Reshaping a nanobody against a Lachnospiraceae acyltransferase

The starting design is a 112-residue nanobody that sits against the strands and loops of an acyltransferase from Lachnospiraceae, using all three of its CDR loops and a little of its framework. Every structure and outcome here comes from computation, and no affinity has been measured. Residues are numbered sequentially along each chain, not by an antibody scheme.

Target sequence: MENAAYISPKCFFGSNKMHFGKGTFINYASFFDGSADIWIGGNCNIGMDCRFITGTHLIEDPSRRAGRYIAEPINIGNGCWIGAGVTILPGVTIGDGTVIGAGAVVTSNCENNSIYAGVPAKLIRRID

Starting nanobody: EVQLVESGGGLVQAGGSLRLSCVASGIDIEDKIMAWYRQPPGNERDWVATIFEDESSAADSVKGRFTVSRDNAKNTLYLQMNSLEPEDTATYYCWDASNGIWGQGTLVTVSS

Predicted complex (target, then binder):
């Protein structure tokens, strides 16, 4: 019997573009934007109340700053630990084995085997 | 050391096909999120297609025309590109999400 991903109650999935690897645990009330694909590897722990945002707008004319709509996928590698209340922006890749501190806003790619935290998230240290 | 080497690019007429290869070393690609990106001349890199486990997906602009696949025995990622259009002209890059590693890229030029 395979260890499929476990999804806790109250999560919102905006589309069928969600791809979760075996053994991954997703805690309560996380929001998965459906604008582009979200890939989460195996054996990850995703904290409660996380937001995976794949859609955004170009910043355009002052009369309407939210201009042309764009969407970019999110990739989270194997064995990651995403703290509660983390927000991940469009196009972000988080490498295998990386930890994101609770409440962080991840605006750019994160290296593998590392700890990131803060708003915006920054490298805190590498993990052996 | 993880290394990704793309090949198979070249000049092709609109409507034609190409198959790109990405040979990986230092990593088994079987259980990794692997992707293709492309960088059109003068533009930023755009996502093309991703494969992980038994699932794959492609960007709307190439859906139905491009297919990502892999051969785990050869540790090789493929991109089959059909019905090519001039807008597909770009340098195509293999991406290993797990380690944050790019290949060197292979140039595809689609002439009208």
């Amino acid at each position: 019997m395979e260890n499929a991903a476990y999804i806790s109650p109250k999560c919102f999935f905006g589309s069928n573009k969600m791809h979760f690897g075996k053994g991954t645990f997703i805690n309560y009330a996380s929001f998965f934007d459906g604008s582009a694909d979200i890939w989460i590897g195996g054996n990850c722990n995703i904290g409660m109340d996380c937001r995976f945002i794949t859609g955004t707008h170009l910043i355009e004319d002052p009369s309407r700053r939210a201009g042309r709509y764009i969407a970019e996928p999110i990739n989270i590698g194997n064995g990651c630990w995403i703290g509660a209340g983390v927000t991940i922006l469009p196009g972000v890749t988080i490498g295998d084995g990386t930890v994101i501190g609770a409440g962080a806003v991840v605006t750019s790619n994160c290296e593998n085997n590392s700890i990131y935290a803060g708003v915006p998230a920054k490298l805190i240290r590498r993990i052996d | 050391e993880v290394q990704l080497v793309e090949s198979g690019g070249g000049l092709v007429q609109a409507g034609g096909s190409l198959r790109l290869s990405c040979v990986a070393s230092g990593i088994d690609i079987e259980d990794k999120i692997m992707a293709w990106y492309r960088q059109p001349p003068g533009n930023e890199r755009d996502w093309v297609a991703t494969i992980f486990e038994d699932e794959s997906s492609a960007a709307d602009s190439v859906k139905g025309r491009f297919t990502v696949s892999r051969d785990n025995a050869k540790n090789t990622l493929y991109l089959q590109m059909n019905s090519l259009e001039p807008e597909d002209t770009a340098t195509y890059y293999c991406w290993d999400a797990s380690n944050g590693i790019w290949g060197q890229g292979t140039l595809v030029t689609v002439s009208s």

The binder's Ile33, Thr50, Phe52, Glu55 and Ser57 gather around the target's Trp39. Glu55 also hydrogen bonds to the target's His19, and Ser57 to its Asp37. Nearby, the target's Asp96 forms a salt bridge with the binder's Lys32 and hydrogen bonds with Ser98. The binder's Asp31, Trp47, Trp95 and Asn99 meet the target's Asn78, Pro73, Thr93 and Asn112, respectively. Each round makes its swaps on the running best, which begins as this design.

Is the Glu55Pro/Ser98Ala variant predicted to lose affinity for the target?

Result: Yes, a great deal. The model cannot place this variant reliably. Proline cannot reproduce the hydrogen bond from Glu55 in CDR2 to the target's His19, and alanine lacks the hydroxyl that Ser98 in CDR3 offers the target's Asp96. Either loss could matter, and this round cannot separate them.

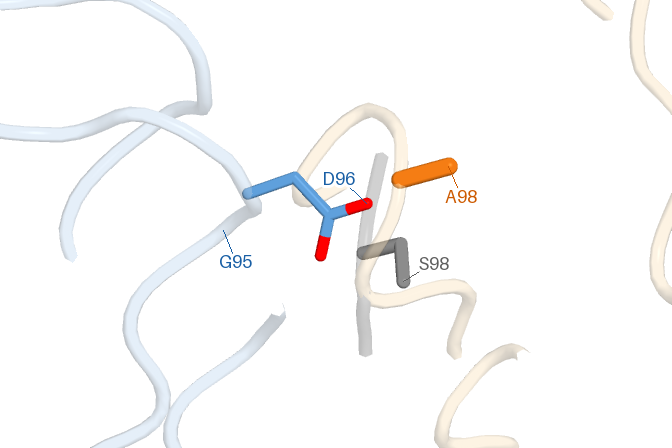
Ser98Ala beside the target's Gly95 and Asp96, with the old side chain in gray, the new one in orange and target residues in blue. Dashes in these pictures mark polar contacts in a single prediction; the description keeps to bonds found in a majority of the models.

Should Glu53Arg bind more tightly or more loosely than the running best?

Result: More loosely, by prediction. This CDR2 position only grazes the target's Gly21 and Lys22, before and after. A positive charge may be unwelcome near that lysine, but the contacts themselves do not explain the drop.

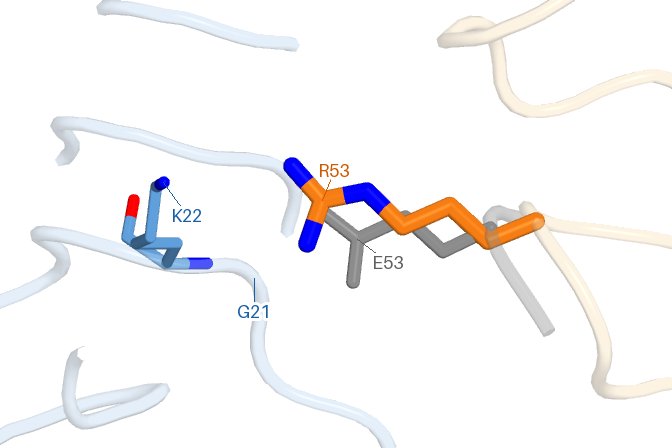
Glu53Arg with the target's Gly21 and Lys22.

Where does Ser98His land relative to the running best?

Result: Far below it in predicted binding. Serine nestles against the target's Asp96, bonding through both backbone and side chain. With histidine, no dependable binding arrangement emerges, which suggests that the ring is too bulky for the spot.

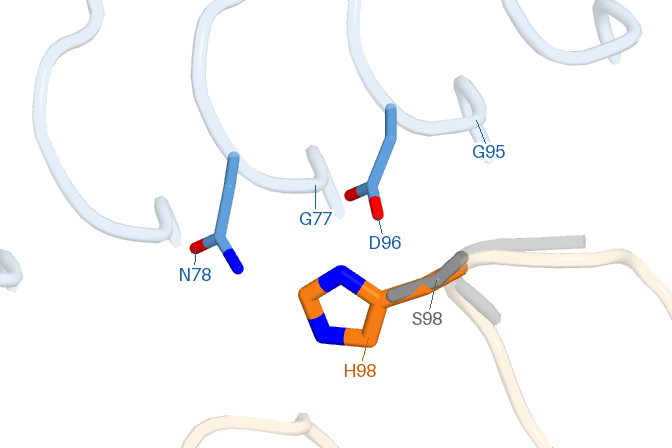
Ser98His with the target's Gly77, Asn78, Gly95 and Asp96.

Would Asn99Asp be expected to raise or lower binding?

Result: Lower it, and sharply. This CDR3 residue keeps its hydrogen bond to the target's Asn112, but now puts a negative charge close to the target's Asp96. Repulsion is the likely cost of an otherwise similar side chain.

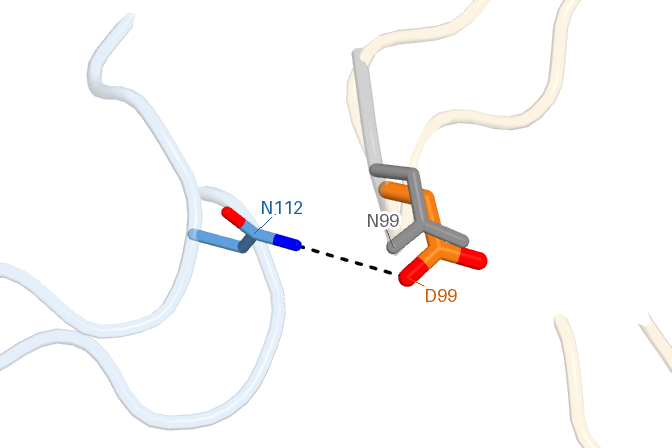
Asn99Asp with the target's Asn112.

Is Ile33His a predicted improvement over the running best?

Result: No, it is a large step backward. In CDR1, histidine keeps isoleucine's contact with the target's Trp39 and adds hydrogen bonds to the target's Asn75 and the backbone of Ile76. The binder's Tyr37 and Trp47 gain contacts too. But the Lys32 salt bridge and the Ser98 backbone bond to the target's Asp96 both disappear, as does Asp31's bond to the target's Asn78. The new bonds seem a poor trade for the old.

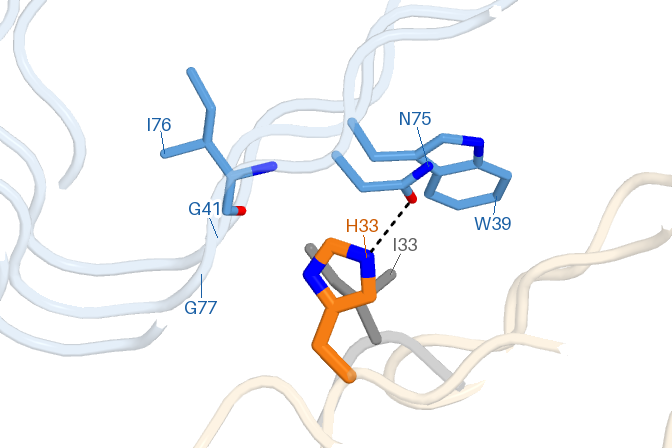
Ile33His with the target's Trp39, Asn75 and Ile76.

Is Phe52Leu/Ser57Asp predicted to lose affinity?

Result: No, it gains affinity in the model and becomes the running best. Both swaps are in CDR2. Leucine keeps phenylalanine's contacts with the target's Trp39 and Gly41 and trades Gly21 for His19, while the binder's Glu53 settles against that Gly21. Asp57 stays on the target's Trp39 but replaces a hydrogen bond to its Asp37 with a close approach of like charges. That looks unfavorable, so a better fit for leucine is plausible, though neither swap is tested alone.

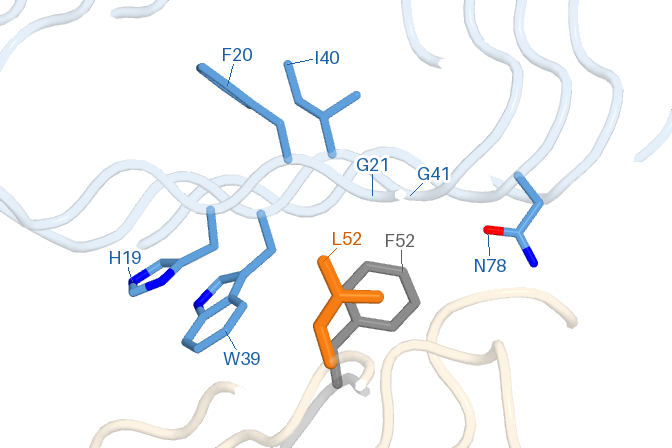
Phe52Leu with the target's His19, Gly21, Trp39 and Gly41.

Does the model have Thr50Val binding more tightly or more loosely?

Result: Much more loosely, with no trustworthy placement on the target. Thr50 in CDR2 rests against the target's Trp39. Valine has nearly the same shape, with a methyl in place of the hydroxyl. That hydroxyl may matter, although it has no evident hydrogen bond to the target that would explain why.

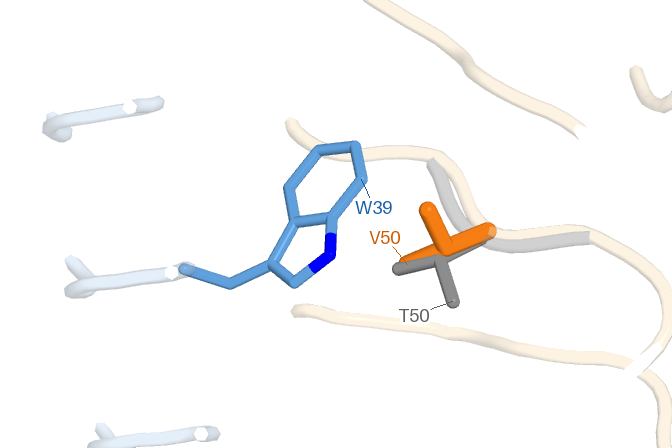
Thr50Val, laid onto the earlier design's pose, with the target's Trp39.

Where does Ser98Thr land against the running best?

Result: Far below it in the prediction. Threonine still hydrogen bonds to the target's Asp96, but the backbone-to-backbone bond and the snug fit are gone, and the binder's Glu53 slips off the target's Gly21. Even an added methyl appears hard to accommodate.

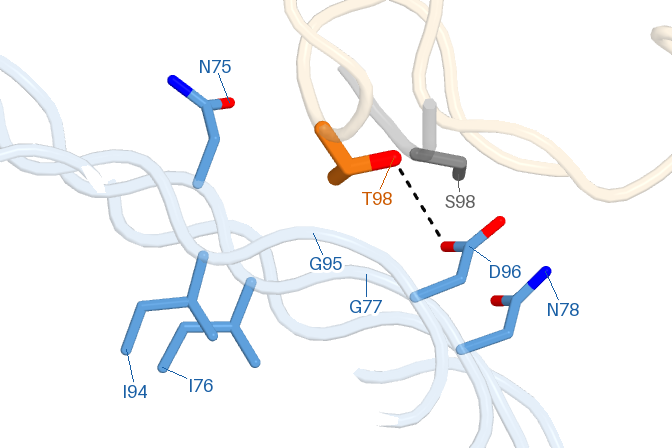
Ser98Thr with the target's Gly77, Asn78, Gly95 and Asp96.

Would Glu55Gln be expected to raise or lower binding?

Result: Raise it, most likely, and the swap is carried forward. Glutamate hydrogen bonds to the target's His19. Glutamine instead lies against that histidine and bonds to the backbone of the target's Phe20, a residue that the binder's Leu52 now touches too. An amide can donate hydrogen bonds as well as accept them, which may suit this exposed strand.

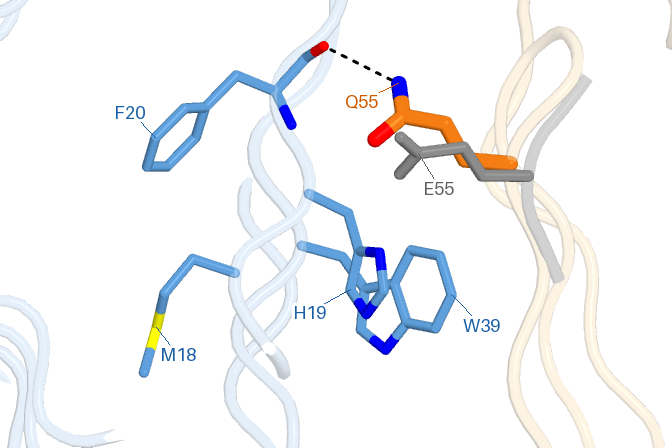
Glu55Gln with the target's His19, Phe20 and Trp39.

Is Gly100Leu a predicted improvement?

Result: Yes, and it joins the running best. Glycine at this CDR3 position has no lasting contact with the target, whereas leucine reaches the target's Thr93, Asn109, Cys110 and Glu111. The binder's Ile33 and Ala97 now meet the target's Asn75 as Trp95 leaves it, and Trp47 regains the target's Pro73. Covering unused surface with a nonpolar side chain probably accounts for the gain.

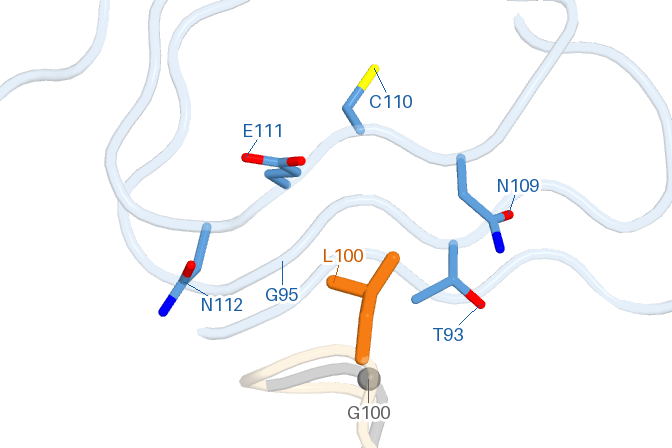
Gly100Leu with the target's Thr93, Asn109, Cys110 and Glu111.

Is Asp31Glu/Ser98Asn predicted to lose affinity?

Result: Yes, the computed binding is weaker. Glu31 in CDR1 keeps the backbone hydrogen bond to the target's Asn78, and Asn98 keeps serine's interactions with the target's Asp96. Both side chains are larger, but the contacts reveal neither a cause nor which swap is responsible.

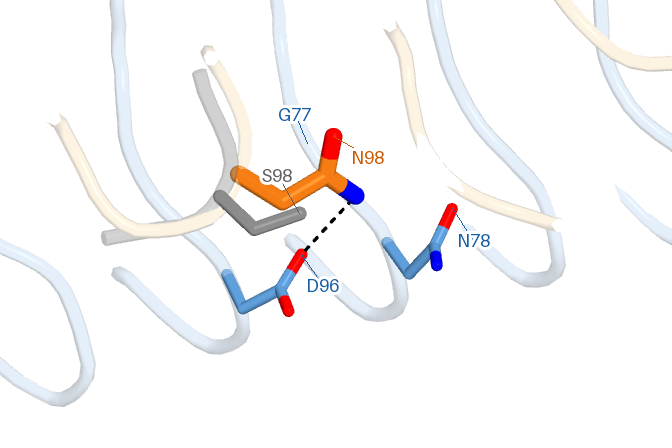
Ser98Asn with the target's Gly77, Asn78 and Asp96.

Should Leu52Gln/Ser56Asp bind more tightly or more loosely?

Result: Far more loosely, the model predicts, and it finds no convincing way to dock the variant. Leu52 sits among the target's His19, Phe20, Trp39 and Gly41, while Ser56, also in CDR2, only brushes that Trp39. A polar amide may suit leucine's aromatic surroundings poorly, though the added charge at 56 could contribute.

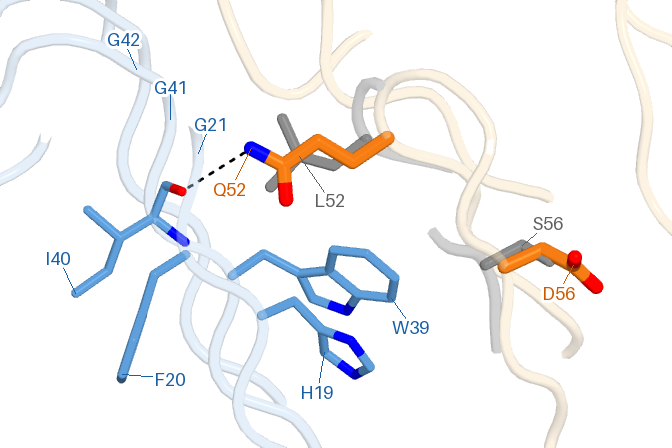
Leu52Gln/Ser56Asp with the target's His19, Phe20, Trp39 and Gly41.

Where does Thr50Ile/Glu53Asp land relative to the running best?

Result: Far below it in predicted binding. Isoleucine keeps the target's Trp39 and reaches its Pro73. Glu53 has by now come to lie against the target's Gly21 and Lys22, bonding to the lysine's backbone, and the shorter aspartate hardly reaches either. The binder's Gln55 gains contacts, but Leu52 loses the target's His19 and Phe20. Either swap could be unsettling CDR2.

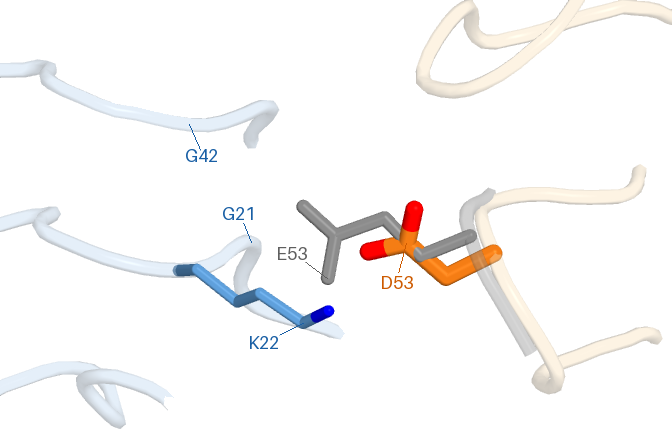
Glu53Asp with the target's Gly21, Lys22 and Gly42.

Would Ser98Val be expected to raise or lower binding?

Result: Lower it, by a wide margin. Valine presses against the target's Gly77, Gly95 and Asp96 but makes none of serine's hydrogen bonds. The binder's Trp47 and Leu52 also lose contacts. Nonpolar bulk seems no substitute for a small hydroxyl group here.

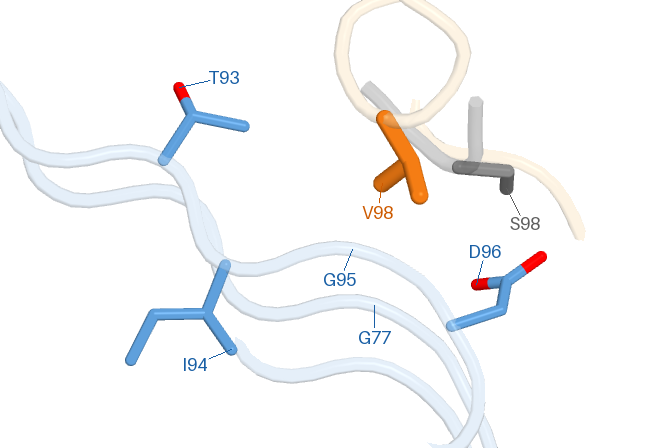
Ser98Val with the target's Gly77, Gly95 and Asp96.

Is Leu52Lys a predicted improvement?

Result: No, it is a major setback, and the modelled complex becomes too uncertain to read. Lysine would bring a charge into leucine's place among the target's His19, Phe20 and Trp39. Along with the glutamine variant, this suggests that the position needs a hydrophobic side chain.

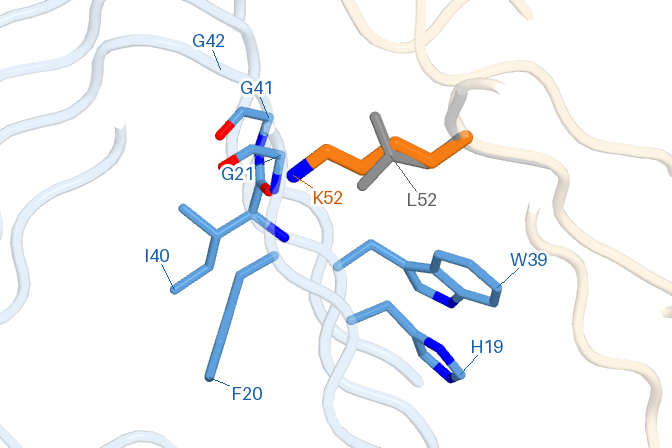
Leu52Lys, laid onto the earlier design's pose, with the target's His19, Phe20, Trp39 and Gly41.

Is Ile33Met/Ser98Thr predicted to lose affinity?

Result: Yes, heavily. Methionine keeps isoleucine's contacts with the target's Trp39 and Asn75, and this time threonine keeps serine's bonds to the target's Asp96. Elsewhere the binder's Trp47 and Asp57 shift their contacts, and Leu52 loses the target's His19 and Phe20. Threonine already fared badly alone, so methionine's own effect is unclear.

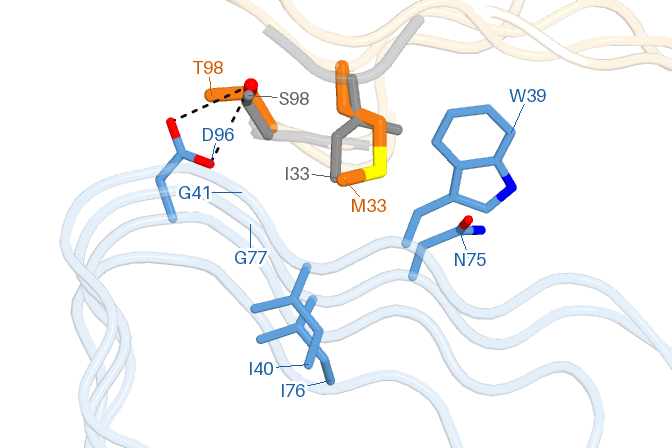
Ile33Met/Ser98Thr with the target's Trp39, Asn75 and Asp96.

Does the model have Ala97Lys binding more tightly or more loosely?

Result: Much more loosely. Lysine keeps this CDR3 position's contact with the target's Asn75, but the binder's Ile33, Trp47 and Trp95 lose the target's Asn75, Asp37 and Thr93, respectively. The long, charged side chain probably crowds its neighbors out of position.

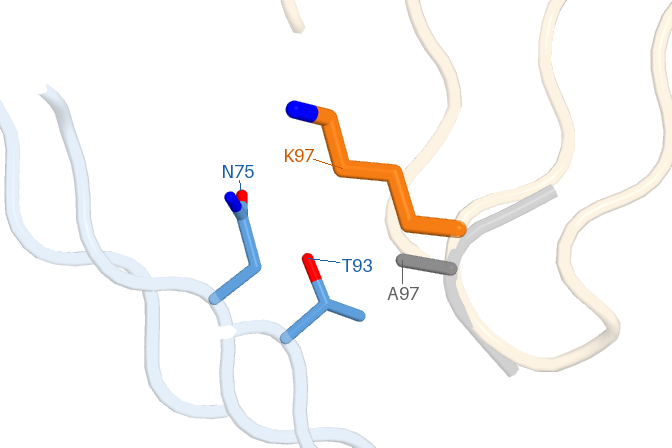
Ala97Lys with the target's Asn75 and Thr93.

Where does Ser98Lys land against the running best?

Result: Far below it in the prediction, with no reliable bound structure. A lysine beside the target's Asp96 might seem to promise a salt bridge, but serine sits backbone to backbone with that residue, likely leaving too little room.

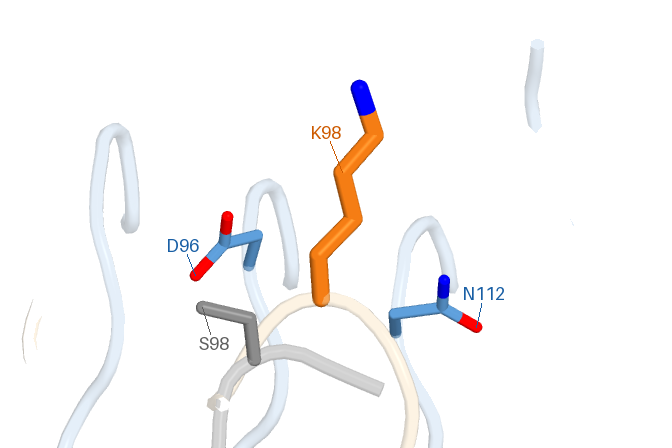
Ser98Lys with the target's Asp96 and Asn112.

The best design overall is Phe52Leu/Glu55Gln/Ser57Asp/Gly100Leu. It is predicted to bind far better than the start, and its modelled interface is confident.

Final nanobody: EVQLVESGGGLVQAGGSLRLSCVASGIDIEDKIMAWYRQPPGNERDWVATILEDQSDAADSVKGRFTVSRDNAKNTLYLQMNSLEPEDTATYYCWDASNLIWGQGTLVTVSS

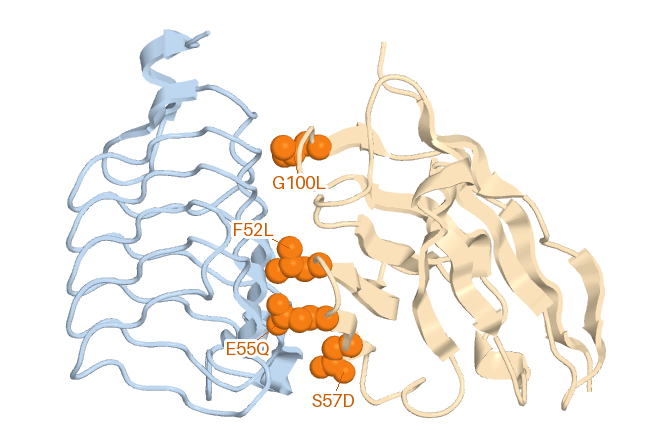
The whole final complex, with the target in pale blue, the binder in pale orange and the side chains that differ from the start as orange spheres.

Around the target's Trp39, His19 and Phe20, the predictions favor hydrophobic residues at binder positions 33 and 52, isoleucine and leucine in the best design, with threonine at 50. They favor a neutral amide at 55 and a glutamate at 53 that can reach the backbone of the target's Lys22. Asp57 is tolerated, but its own value is unknown.

Around the target's Asp96, they favor keeping the binder's Lys32 salt bridge and, most consistently, the small, hydrogen-bonding Ser98, flanked by a small Ala97 and a neutral Asn99. A leucine at 100 extends the interface across the target's Thr93 and Asn109 to Glu111. The things to avoid, in these predictions, are replacing Ser98, putting a negative charge at 99, a positive one at 52, 53 or 97, and gaining new contacts at the expense of the bonds to the target's Asp96.